Nanobody variants against a bacterial glutaredoxin

The surface this nanobody covers on bacterial glutaredoxin runs across several beta strands and onto neighbouring helices and loops. It mixes acidic side chains with aromatic and aliphatic ones.

Target sequence: MTWQLTLYSRKDCCLCEEMKGVVRQVAGRLPLEMEEIDVDSAPDLQEKYGNEVPVLFINGRKAFKYRVTEGELKKRLRRKRL

Starting nanobody sequence: EVQLLESGGGEVQPGGSLRLSCAASGFTLSTYNMHWYRQAPGKQREWVSTIYISFAPSYAESVKGRFTISRDNAKNTLYLQMSSLRAEDTAVYYCARRNGLKPFGDVWGQGTLVTVKP

Computed backbone of the complex, before any changes:
């Protein structure tokens, strides 16, 4: 079972780099994959998430925006065991 | 083994329509964001459309209103319905599953050629 994460982000975004770092650290311990999507690559994304960047989805459900800690992310992923 | 296989390309006149298919194997297509890209001869690969796990698809401005991305979960297949085709839509079309955490985590199909000719 591998978690599918989607990170909506923007170029030159310090919070985005911070959140990616947290995800990368957790990926060393839990089976997850992540896709990063630039909200500026599509007008529809800019409209919906341009003011919420970074925002992290887990298996299609919005989970965190702006910041997350390693502990918070691990806890969320462990609760969704199948 | 994770694989993607595109089909449905061909020759069409301007204003015509085609439906591209992308059969996925080795994974459940509906649990991933899925993408179409295209590459015209001598040009860089460009993004066309994305279908997300959780909300409405997005499109490149150049194809918005003319192309529709969709999927059939029972067949584990992604589609691109193309209409009002133009000469600038001529390209090899690729479907893709992307992964930003691994160097070779992206999965691409082999591509299917669409040619729009007068």
């Amino acid at each position: 079972m591998t978690w599918q994460l989607t990170l909506y982000s923007r170029k030159d975004c310090c919070l985005c780099e911070e959140m990616k770092g947290v995800v990368r650290q957790v990926a060393g311990r839990l089976p997850l994959e992540m896709e990063e999507i630039d909200v500026d690559s599509a007008p529809d994304l800019q409209e919906k998430y341009g003011n919420e960047v970074p925002v992290l989805f887990i298996n299609g459900r919005k989970a965190f925006k702006y910041r997350v800690t390693e502990g918070e992310l691990k806890k969320r992923l462990r609760r969704k065991r199948l | 083994e994770v694989q993607l296989l595109e089909s449905g390309g061909g020759e069409v006149q301007p204003g015509g329509s085609l439906r591209l298919s992308c059969a996925a194997s080795g994974f459940t297509l509906s649990t991933y964001n899925m993408h179409w890209y295209r590459q015209a001869p001598g040009k860089q690969r460009e993004w066309v459309s994305t279908i997300y796990i959780s909300f409405a698809p997005s499109y490149a401005e150049s194809v918005k209103g003319r192309f529709t991305i969709s999927r059939d979960n029972a067949k584990n297949t992604l589609y691109l319905q193309m209409s009002s085709l133009r000469a600038e839509d001529t390209a090899v079309y690729y479907c893709a599953r992307r992964n930003g955490l691994k160097p070779f985590g992206d999965v691409w199909g082999q591509g299917t050629l669409v040619t729009v000719k007068p």

Numbering is sequential along each chain, not by an antibody scheme. Every structure and binding outcome here is computed, with no experimental measurement behind it. Each design is made from the best one so far, the incumbent, and compared with it.

True or false: S54F is predicted to weaken binding. True, and by a wide margin. In the binder's CDR2, S54 rests against target G60 and hydrogen-bonds to its backbone. Phenylalanine has no hydroxyl and is probably too bulky beside this target loop. The variant has no reliable docked arrangement, and the starting design stays.

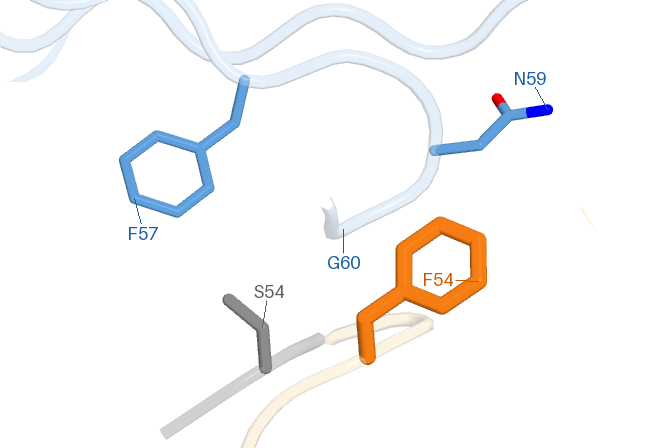
S54F near target F57, N59 and G60, with the old side chain gray, the new one orange and target residues blue. Only one of the repeated predictions is pictured each time, with dashes for its possible hydrogen bonds; only those that persist from model to model count as bonds in the text.

Is the Y52V variant a stronger or weaker binder than the incumbent? Weaker, as predicted binding goes. The CDR2 tyrosine lies against target Y8, I37 and L45. Valine may be too short to span that hydrophobic patch, though its placement is uncertain. Y52 remains.

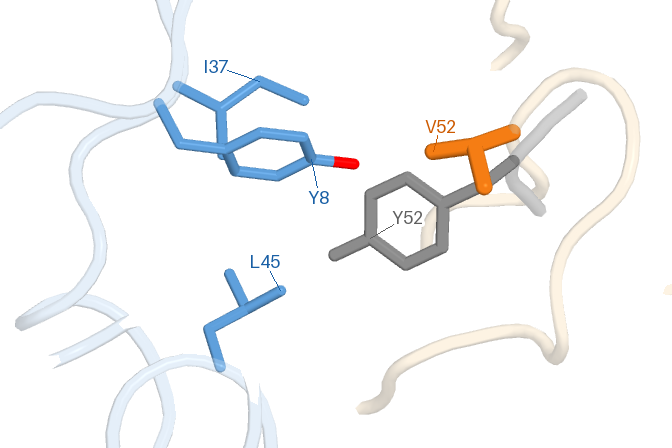
Y52V with target Y8, I37 and L45.

After S58F, does the nanobody bind more or less avidly? Far less avidly, the prediction says, so serine stays. S58 in CDR2 only grazes target A42 and D44, and the variant cannot be placed with confidence. So light a contact explains little, although a large ring might crowd the interface.

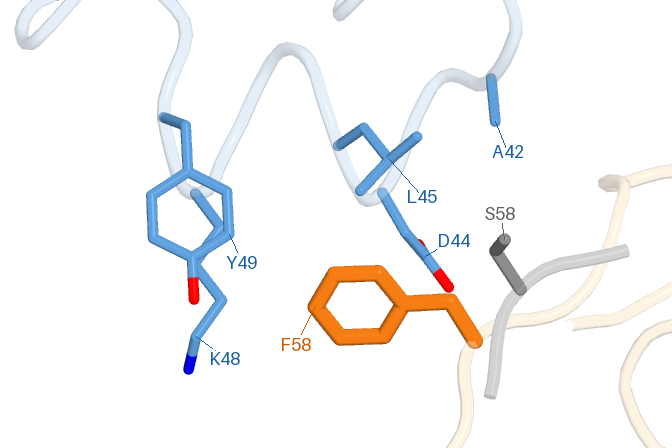
S58F beside target A42, D44, L45, K48 and Y49.

Is F55V an upgrade? No, more of a predicted sidegrade, and it is not kept. F55 in CDR2 leans on target Y8, L45 and Y49, whereas valine just brushes Y8, K48 and Y49. Binder K64 also loses its salt bridge to target D44. The ring's contacts apparently bring little net benefit.

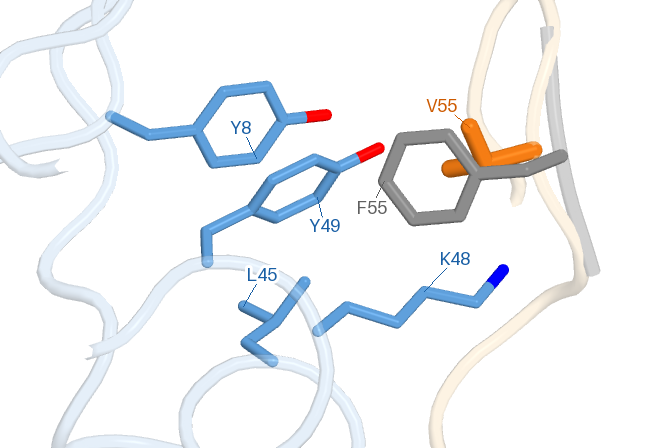
F55V with target Y8, L45, K48 and Y49.

True or false: L101W lowers the expected affinity. True, it falls. L101 in CDR3 sits against target E33 and M34. Tryptophan is also hydrophobic, but its broad, rigid ring may fit this strand less well. No dependable binding mode emerges, and leucine is retained.

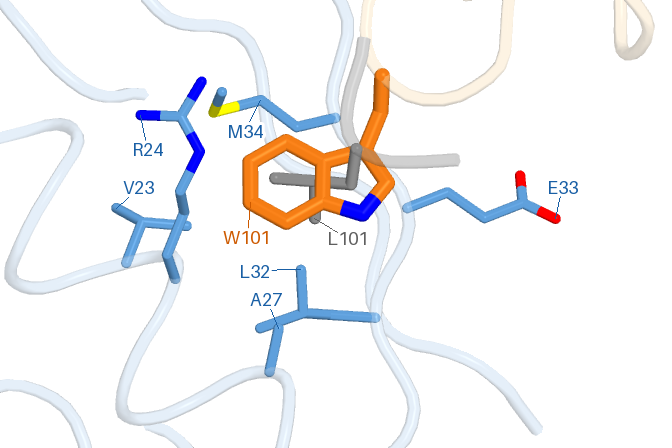
L101W among target V23, R24, A27, L32, E33 and M34.

Is the F55A variant stronger or weaker than the incumbent? Stronger in the prediction, and it becomes the incumbent. Alanine gives up the ring's packing on target Y8, L45 and Y49 and makes no lasting contact itself. Binder K102 gains a salt bridge to target E33, while binder S54 loses its hydrogen bond and packing at target G60. Removing bulk may let the nanobody settle better, though the local contacts alone do not explain the gain.

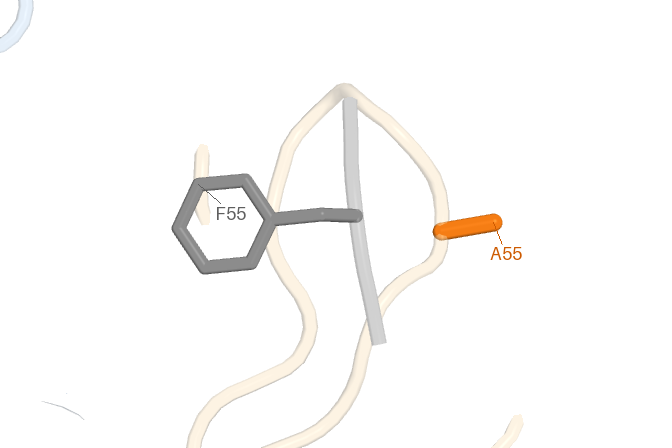
F55A, with the old binder laid onto the new pose and no target residue near enough to draw.

After N33H, is binding more or less avid? Much less avid, as modelled. N33 in CDR1 hydrogen-bonds to target T6 and E35. Histidine can form hydrogen bonds too, but its larger ring probably cannot match the amide's geometry. The variant finds no convincing position, and asparagine stays.

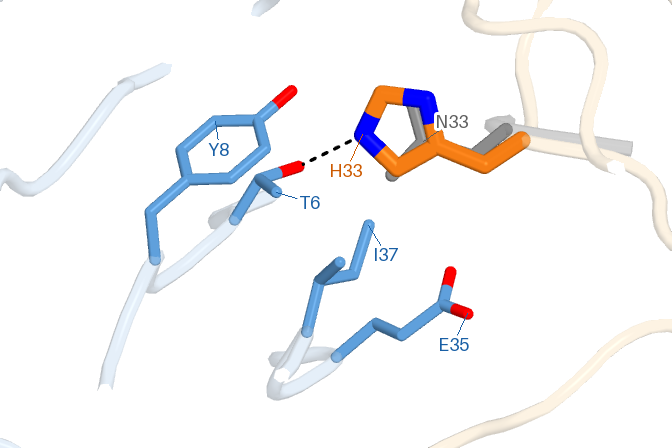
N33H with target T6, Y8, E35 and I37.

Is I53E an upgrade? No, a steep predicted downgrade, and it is dropped. I53 in CDR2 nestles against target G60, while glutamate's contacts cannot be assigned reliably. A likely cost is putting a negative charge at a nonpolar contact on an already acidic surface.

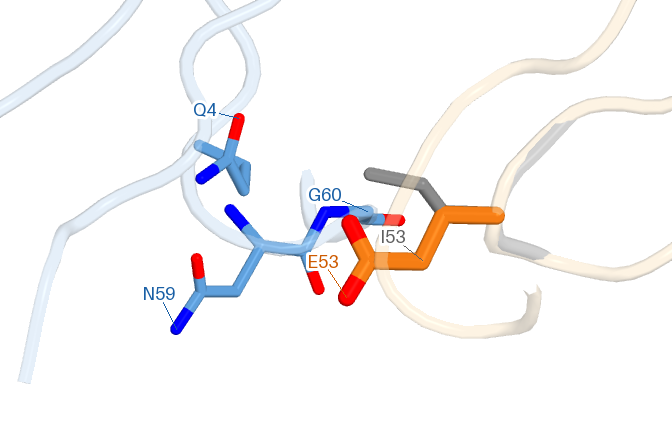
I53E laid onto the earlier design's pose, near target Q4, N59 and G60.

True or false: Y52F/I53T makes a weaker predicted binder. True, far weaker, and neither is kept. One replacement takes the hydroxyl from the ring touching target Y8, I37 and L45; the other puts a smaller, polar side chain by target G60. The resulting complex is uncertain, and the blame cannot be divided.

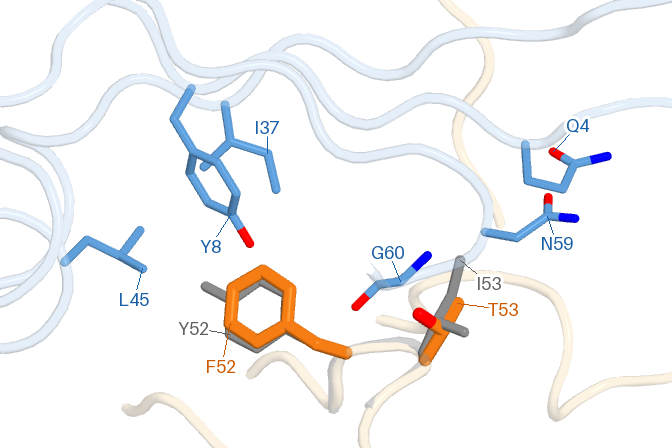
Y52F/I53T laid onto the earlier design's pose, with target Q4, Y8, I37, L45, N59 and G60.

Is S54D/R98Q stronger or weaker than the incumbent? Much weaker, by computation, so both are discarded. Binder S54 now only skims target G60, and R98 in CDR3 lies against target E35. Both replacements make the binder more negative, which may suit this acidic face poorly. Neither is tested alone, and the variant has no trustworthy placement.

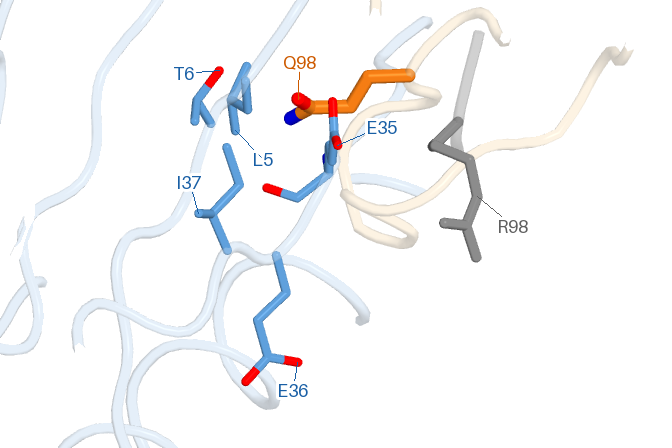
R98Q laid onto the earlier design's pose, with target L5, T6, E35, E36 and I37.

After S54G, does the nanobody bind more or less avidly? Far more avidly in the prediction, making this the incumbent. The faint contact with target G60 gives way to a hydrogen bond from the glycine backbone to target Y49, and the nanobody shifts. Binder N33 trades target T6 for Y8, binder Y52 trades target Y8 for A42, and binder T31 meets target N59, while binder Y32 loses a hydrogen bond to target Q4. Glycine's small size and backbone freedom plausibly permit this new seating.

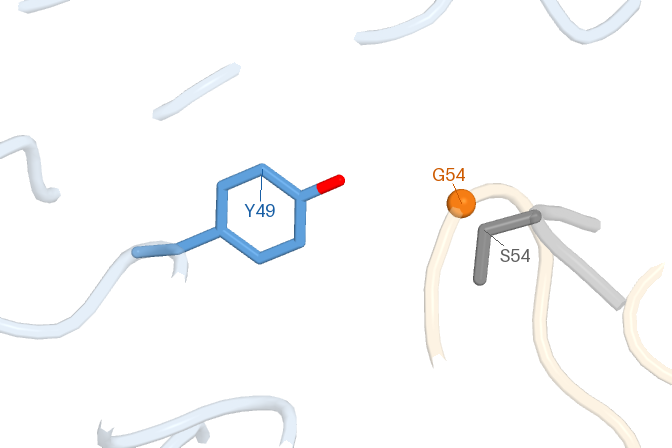
S54G and target Y49, with the old binder laid onto the new pose.

Is I53P an upgrade? No, a large computed downgrade, so isoleucine stays. Binder I53 now touches target F57 and G60, and its backbone hydrogen-bonds to target Y8. Proline lacks an amide hydrogen and restricts the backbone, either of which could disrupt this arrangement. Where the variant would sit is unclear.

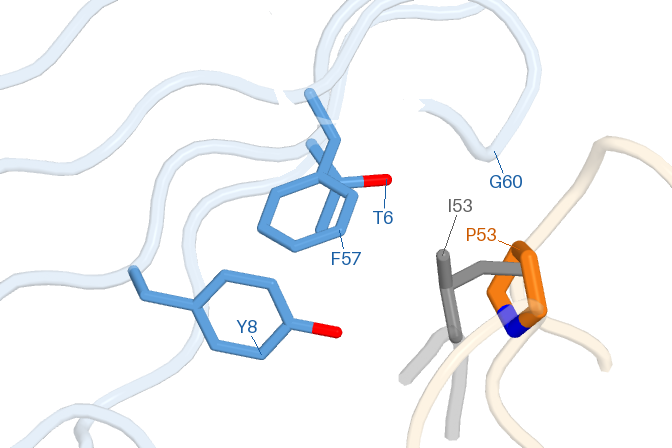
I53P with target T6, Y8, F57 and G60.

True or false: A56Y weakens the modelled binding. True, greatly, and it is not kept. A56 in CDR2 rests on target D44 and hydrogen-bonds to it through its backbone; tyrosine merely brushes target K48. Binder N33 returns from target Y8 to T6, and binder T31 and Y52 release target N59 and A42, respectively. The bulky ring seems to undo part of the new seating.

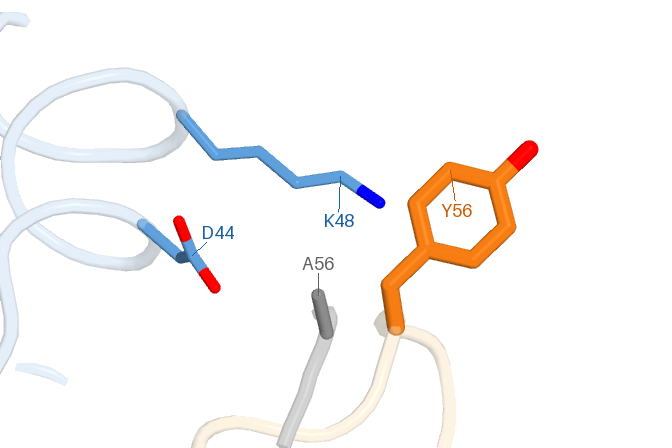
A56Y beside target D44 and K48.

Is T31I/G100T stronger or weaker than the incumbent? Stronger, as computed, and both are carried forward. In CDR1, I31 keeps the contact with target N59 and adds Q4. In CDR3, T100 preserves the backbone pairing with target M34, adds hydrogen bonds to the backbone of M34 and E36, and touches E35. Binder L101 gains a backbone bond with target M34 and trades packing on target E33 for R24, while binder N99 lets go of E33 and M34. Threonine's hydroxyl appears well suited to an exposed strand edge, but neither replacement can be credited alone.

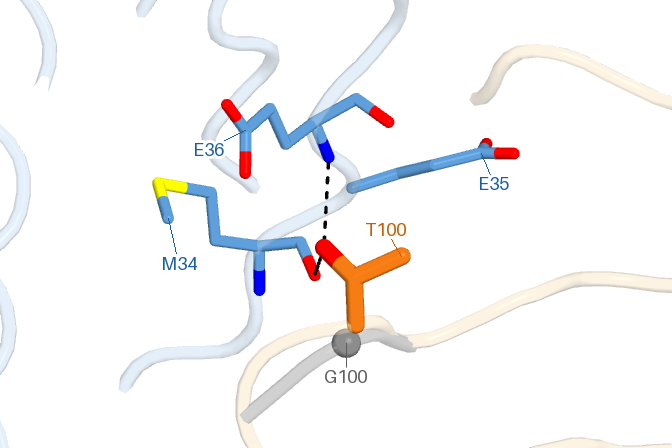
G100T along target M34, E35 and E36.

After Y52P, is binding more or less avid? Far less avid, by prediction, so tyrosine remains. Its packing against target I37, A42 and L45 is replaced by proline's glancing contact with target Y8. The nanobody shifts and gains some contacts elsewhere, but binder I31 loses target Q4 and N59, and binder Y32 its bond to target E33. As with valine, the missing ring probably matters.

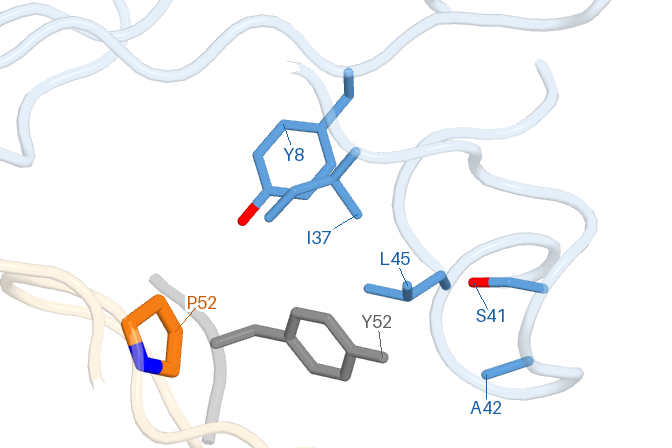
Y52P with target Y8, I37, S41, A42 and L45.

Is A55I an upgrade? No, a major predicted downgrade, and alanine stays. Binder A55 now tucks against target D44 and L45. Isoleucine reaches target L45, K48 and Y49, but binder N33 and I53 lose their hydrogen bonds to target Y8, and binder Y52 loses target A42. The extra bulk seems to displace its neighbours.

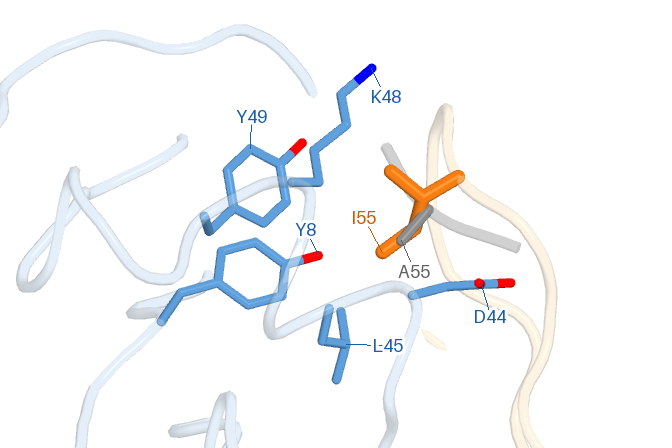
A55I among target Y8, D44, L45, K48 and Y49.

True or false: A55K reduces the expected affinity. True, sharply, and the incumbent stands. Lysine might seem a partner for target D44, yet it leaves D44 and L45 to lie against target F57. Binder S58 gains a bond to D44, among other new contacts, but binder I31 loses target Q4 and N59, and binder N33 its bond to target Y8. Size again looks like the problem.

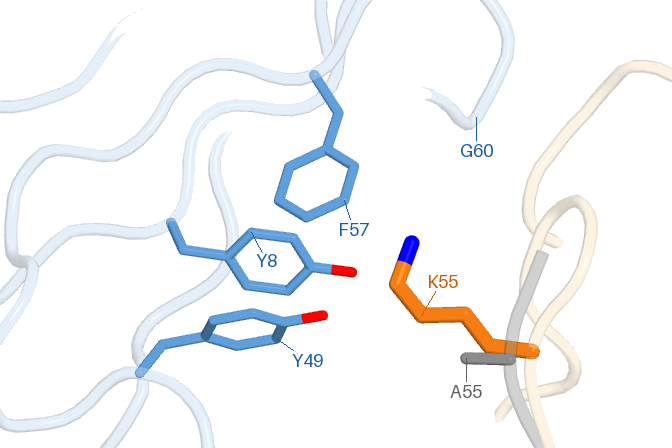
A55K with target Y8, Y49, F57 and G60, the old binder laid onto the new pose.

The best design overall carries T31I/S54G/F55A/G100T. It is predicted to bind far better than the start, with a confidently modelled interface.

Final sequence: EVQLLESGGGEVQPGGSLRLSCAASGFTLSIYNMHWYRQAPGKQREWVSTIYIGAAPSYAESVKGRFTISRDNAKNTLYLQMSSLRAEDTAVYYCARRNTLKPFGDVWGQGTLVTVKP

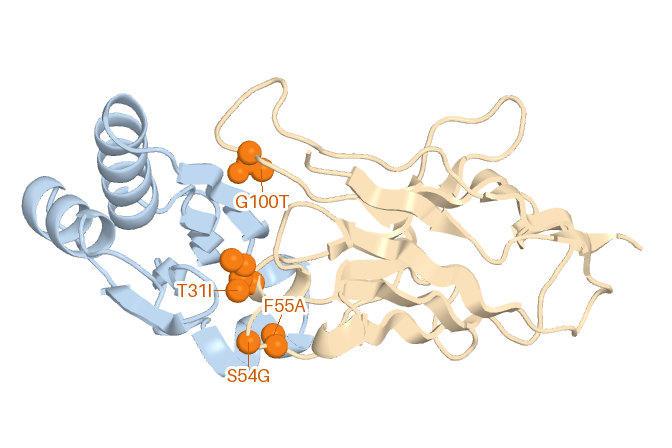
The whole final complex, with the target pale blue, the binder pale orange and side chains that differ from the start as orange spheres.

Against this target, the predictions favor a CDR2 with two substantial side chains followed by three small ones. Binder Y52 supplies an aromatic ring for target I37, A42 and L45, and binder I53 a nonpolar group for target F57 and G60. Binder G54, A55 and A56 then sit close to the helix bearing target D44, L45 and Y49, forming their hydrogen bonds through the backbone.

Along the strands, they favor a compact amide at binder N33 for target Y8 and E35, and leucine at binder 101 for target R24 and M34. Binder I31 and T100 are favored as a pair, one adding packing and the other bonds to the strand backbone. Binder Y32 and R97 engage target E33, and binder H35 and R98 engage target E35, though their separate worth is untested.

The predictions disfavor bulk at binder 54 to 56, 58 and 101, histidine at 33, valine at 52, proline at 52 or 53, and probably added negative charge facing the target. A larger side chain tends to bring no predicted gain when its own contacts come at the expense of its neighbours' hydrogen bonds.